The target is the bacterial tRNA threonylcarbamoyladenosine biosynthesis protein TsaE.

Target sequence: MEERSIQIVTRSAKQTEEIGRLLGGLAEPGDLYLLVGELGAGKTTLARGIARGLGIEGYLTSPTFTLVNEYEGRLPFYHIDLYRLEGLGEVMDLGFEEYLSGRGVTAIEWPEKAEGLLPESYLLISLDAPSVNRRRIDFRAEGARYEELMDQLARRLKS

Starting binder: NLDYTVEEVDDGKAFKITVESDSEDDDDGGLVPLIMPIPPSGEDQTEENNQEYLEKMEEFDEKVDKFEKKNPDKAEELEELIDALFFYIFDR

All structures here are predicted, and every binding outcome is computed from them rather than measured.

## F60E/F87Q

The binder's F60 rests against target R11, and its F87 against target K14 and E18. What happens with F60E/F87Q?

Prediction: Computed binding goes down sharply, with no reliable placement of the binder. Losing nonpolar surface on both helices may be responsible, but neither change can be blamed alone. The starting binder remains the current lead.

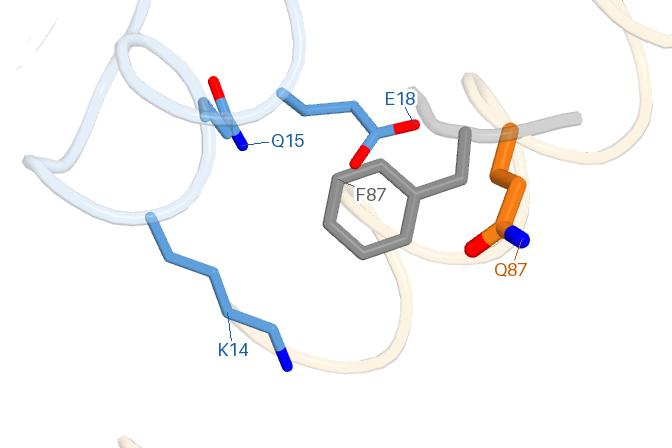
F87Q laid onto the starting pose, with the old side chain gray, the new one orange, and target K14, Q15 and E18 blue. These views use one predicted model apiece and draw its polar contacts as dashes; a bond that most other predictions lack is treated as absent in the text.

## S41G

S41, in a binder loop, lies against target L157 and K158. What does removing its side chain with S41G do?

Prediction: The variant comes out far ahead in the prediction and becomes the current lead. G41 only grazes target A154 and L157, so the benefit probably comes from relieved crowding or glycine's freer backbone.

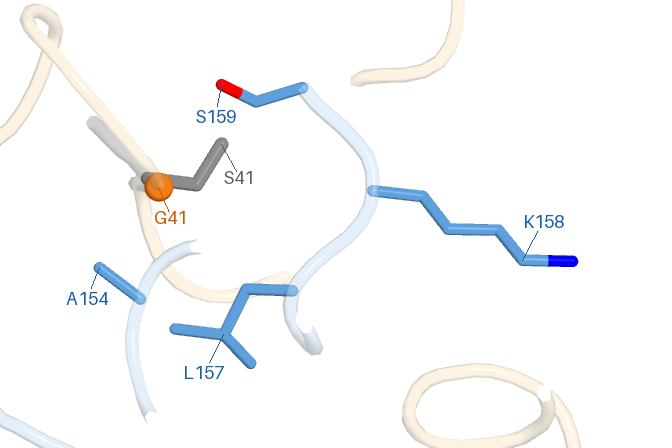
S41G beside target A154, L157, K158 and S159.

## P39Y

In the same loop, P39 touches target I8 and L157. How does P39Y fare?

Prediction: Predicted binding is much weaker, so proline stays. Tyrosine reaches the same residues, but binder N50 and Y53 lose their hydrogen bonds to the target backbone at S5 and V9, while binder Q45 gains one at S5. The larger ring, or the loss of proline's rigidity, may shift the neighboring interface.

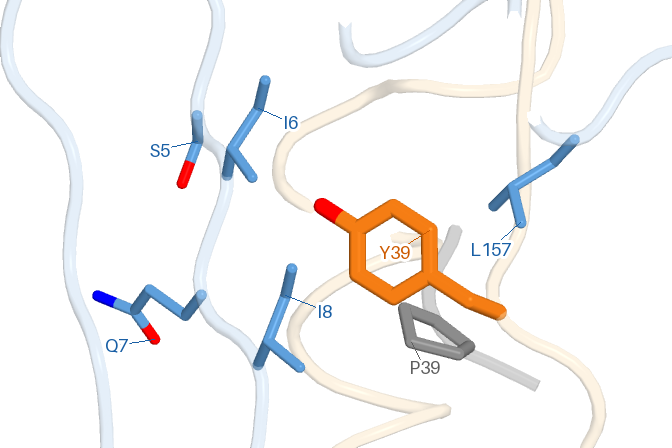
P39Y with target S5, I6, Q7, I8 and L157.

## L54A/F86Y

L54, on the binder's first helix, contacts target R136, while F86, on its second, sits among target I8, T10, Q15, E18 and I19. What follows from L54A/F86Y?

Prediction: The pair falls far behind in the prediction, yields no dependable complex and is dropped. Alanine may give up useful packing, or tyrosine's hydroxyl may fit poorly in a partly nonpolar site.

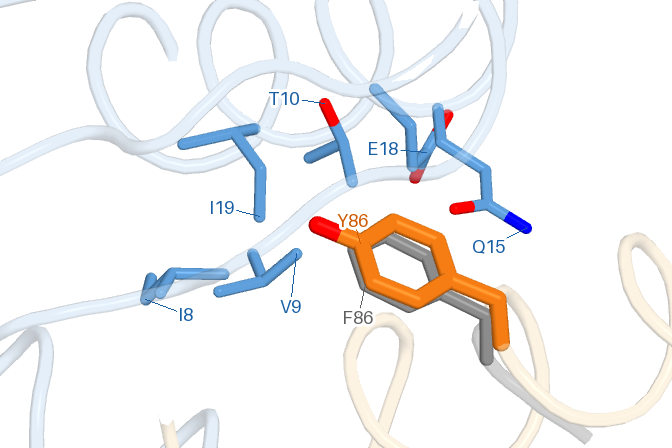
F86Y among target I8, V9, T10, Q15, E18 and I19.

## F90E

F90, on the binder's second helix, nestles against target I8, I19, L22, R156 and L157. What is the effect of F90E?

Prediction: Computed binding goes down steeply, and F90 stays. The bound arrangement becomes uncertain, plausibly because burying a charge among leucines and isoleucines is costly.

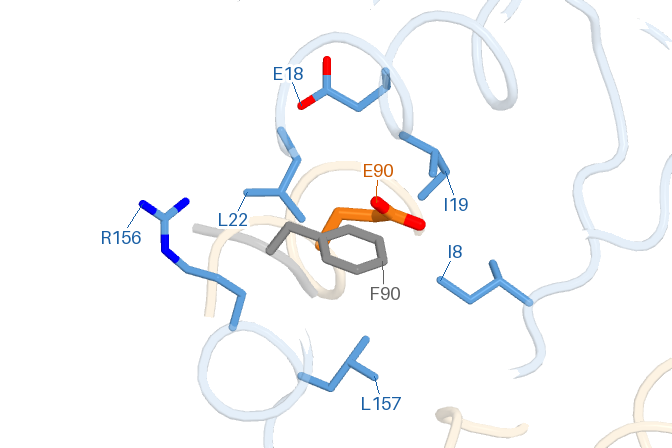
F90E laid onto the earlier pose, near target I8, I19, L22 and L157.

## L54F

Binder L54 leans on target R136. How does an aromatic replacement, L54F, compare?

Prediction: Predicted binding is weaker, so leucine remains. F54 touches target P130 as well as R136, but binder V64 leaves target R11, and binder D65 loses its salt bridge to target R134. The ring may nudge the first helix out of position.

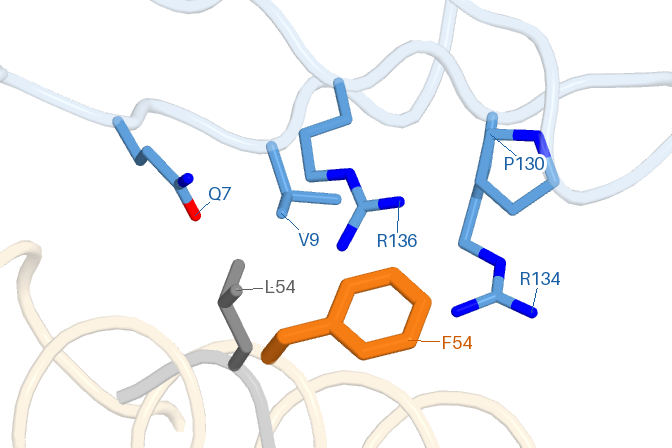
L54F near target Q7, V9, P130, R134 and R136.

## D61E

On the binder's first helix, D61 forms salt bridges with target R11 and R134. What comes of D61E, which lengthens the side chain and keeps its charge?

Prediction: This variant comes out far behind in the prediction and is set aside. E61 touches both arginines but forms a salt bridge only with R11, which loses contact with binder V64. The extra length probably fits poorly here.

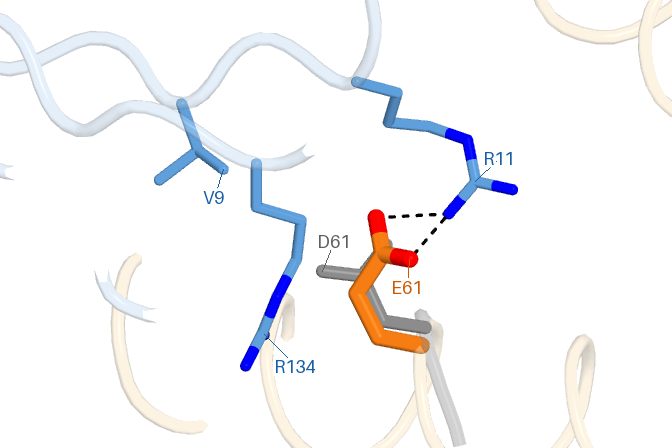
D61E with target V9, R11 and R134.

## F87I

F87, on the binder's second helix, lies against target K14 and E18. What if F87I puts a smaller, branched side chain there?

Prediction: Computed binding goes up, and F87I joins S41G in the current lead. I87 keeps the contact with target E18, while binder D83 now meets target K14. A compact nonpolar group may let the helix settle more comfortably.

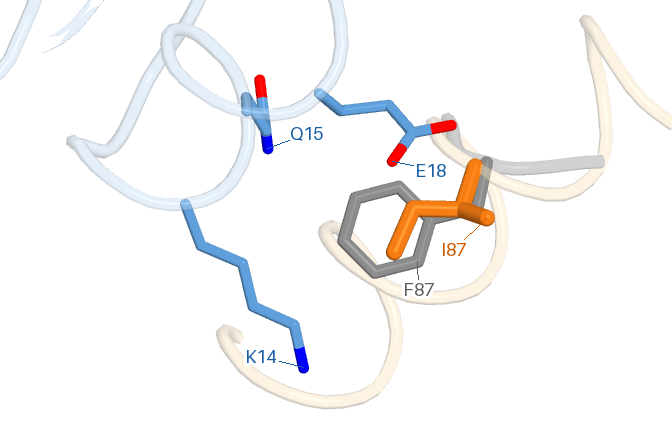
F87I beside target K14, Q15 and E18.

## E79D

E79, also on the second helix, makes a salt bridge with target R11. Does shortening it with E79D matter?

Prediction: Predicted binding is essentially unchanged, and the current lead keeps E79. D79 hardly reaches R11, suggesting that this salt bridge is dispensable or offset by new contacts, such as binder M57 with target R11.

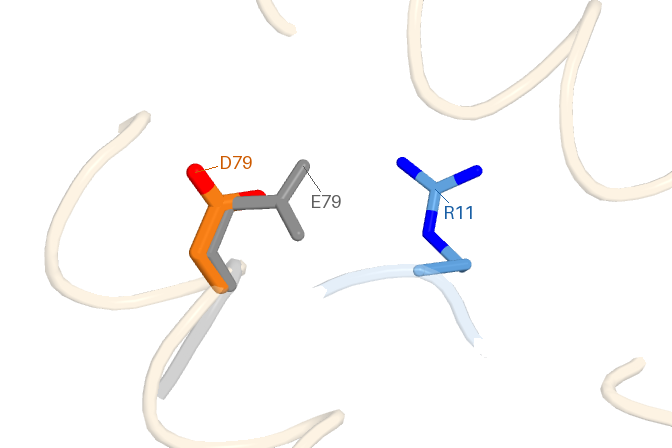
E79D near target R11.

## E79W

What if the same salt-bridging glutamate gives way to a large aromatic ring, in E79W?

Prediction: Predicted binding is far weaker, and E79 again stays. W79 presses against target R11, S12 and N133. Since aspartate gives up the salt bridge without evident cost, tryptophan's bulk in these polar surroundings is the likelier problem.

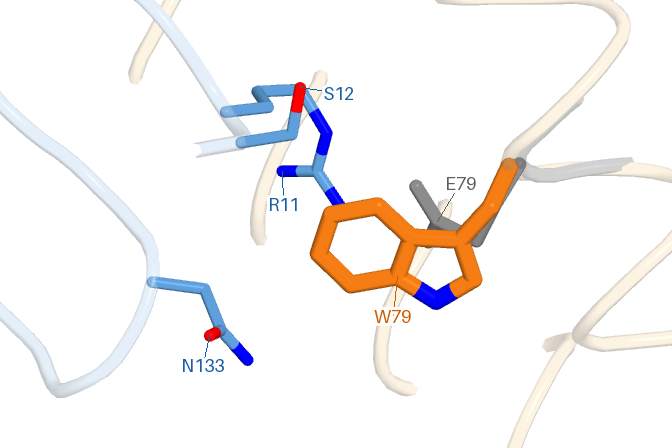
E79W with target R11, S12 and N133.

## G41S/Q45L

In the binder's loop, G41 skims target A154, L157 and S159, and Q45 contacts target I6. Where does G41S/Q45L land?

Prediction: It comes out far behind in the prediction, and neither change is kept. S41 again meets target L157 and K158, and L45 still touches target I6, but binder P39 loses target I8 and binder N50 switches backbone partners. The earlier S41G result points toward serine as a cause, though Q45L is not tested alone.

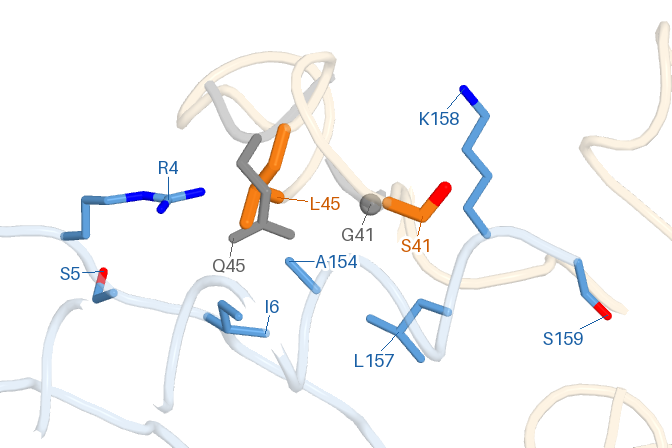
G41S/Q45L near target I6, A154, L157, K158 and S159.

## N50Q/D61N

On the binder's first helix, N50 hydrogen-bonds to the backbone of target S5, and D61 pairs with target R11 and R134. What does N50Q/D61N bring?

Prediction: Predicted binding is stronger, and both changes enter the current lead. Q50 bonds to the target backbone at Q7. N61 gives up the salt bridges but still touches both arginines and hydrogen-bonds to R11. Together with D61E, this hints that length matters more than charge at position 61, although either change could supply the gain.

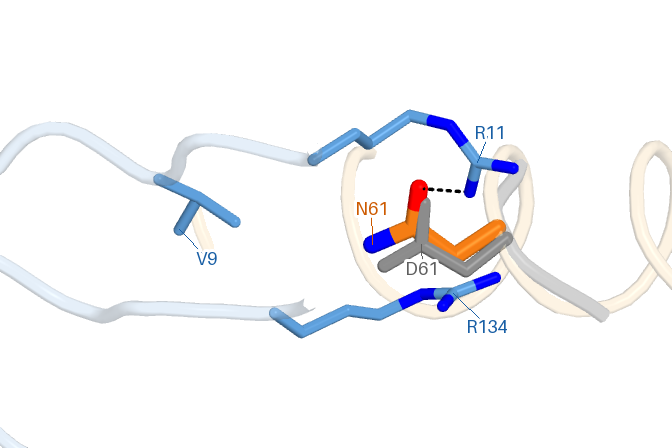
D61N with target V9, R11 and R134.

## P40M

The binder's loop residue P40 only brushes target L157. How does P40M compare?

Prediction: Computed binding goes down, so P40 is retained. Methionine makes similarly faint contact, and binder I87 now touches target K14. The contacts do not explain the decline; proline may help shape the loop.

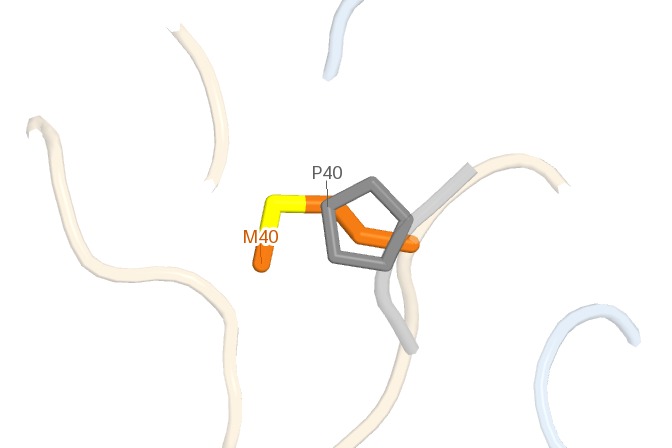
P40M, with no target residue close enough to be drawn.

## F86M

Binder F86 spans target I8, T10, Q15, E18 and I19. What happens when F86M substitutes a flexible nonpolar chain?

Prediction: Predicted binding is much weaker, and phenylalanine stays. Of those partners M86 retains only Q15, and binder Y53 no longer packs against target V9. The broad ring apparently fills this site in a way methionine cannot.

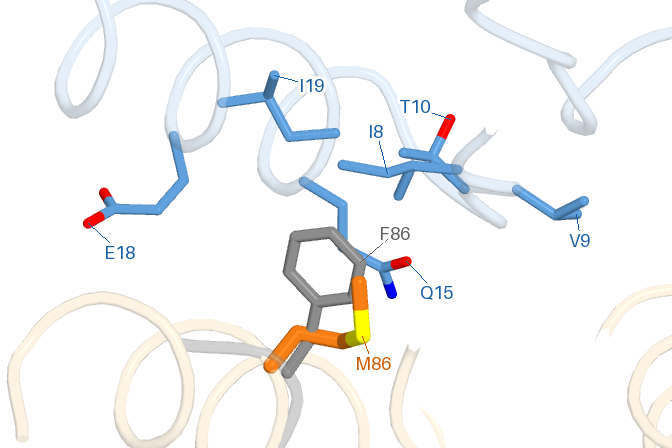
F86M among target I8, V9, T10, Q15, E18 and I19.

## D91N

D91, at the end of the binder's second helix, sits near the like-charged target E18. What does neutralizing it with D91N do?

Prediction: Computed binding holds about level, and the change is not adopted. N91 hydrogen-bonds to E18, and binder D44 gains a salt bridge with target K158. The original repulsion may simply cost little.

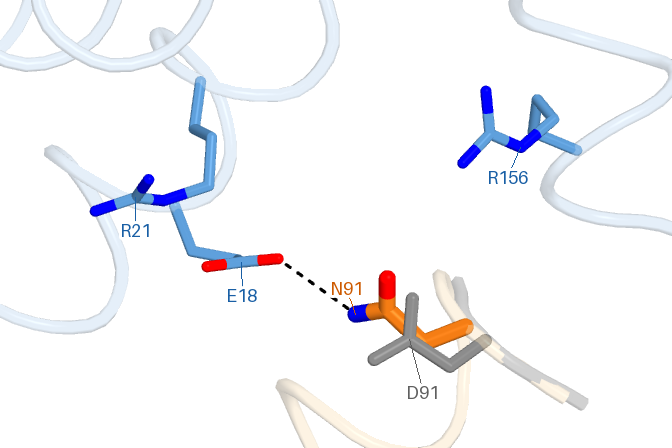
D91N near target E18, R21 and R156.

## What does this target want from a binder?

The best design overall carries S41G/N50Q/D61N/F87I, and its predicted binding is far stronger than that of the starting binder.

Final sequence: NLDYTVEEVDDGKAFKITVESDSEDDDDGGLVPLIMPIPPGGEDQTEENQQEYLEKMEEFNEKVDKFEKKNPDKAEELEELIDALFIYIFDR

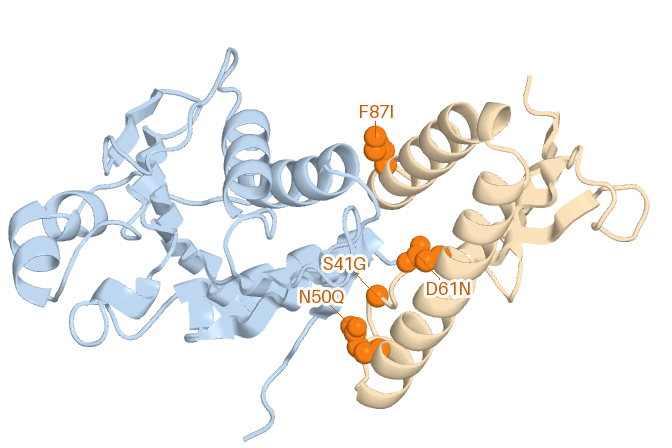
The final complex, with the target pale blue, the binder pale orange and the side chains that differ from the start as orange spheres.

On the binder's second helix, the predictions favor phenylalanine at 86 and 90, covering the target's nonpolar I8, I19, L22 and L157, and the smaller isoleucine at 87. They disfavor methionine at 86, glutamate at 90 and tryptophan at 79. Either acid serves at 79, and aspartate or asparagine at 91.

On the first helix, they favor glutamine at 50, bonding to the target's strand backbone, together with a short, polar asparagine at 61 beside target R11 and R134. The larger F54 and E61 are disfavored. Binder Y53 contacts that strand and D65 pairs with those arginines, though neither is tested by a change.

In the binder's loop near target L157, the predictions favor proline at 39 and 40 and glycine at 41, where even serine's small side chain is best avoided.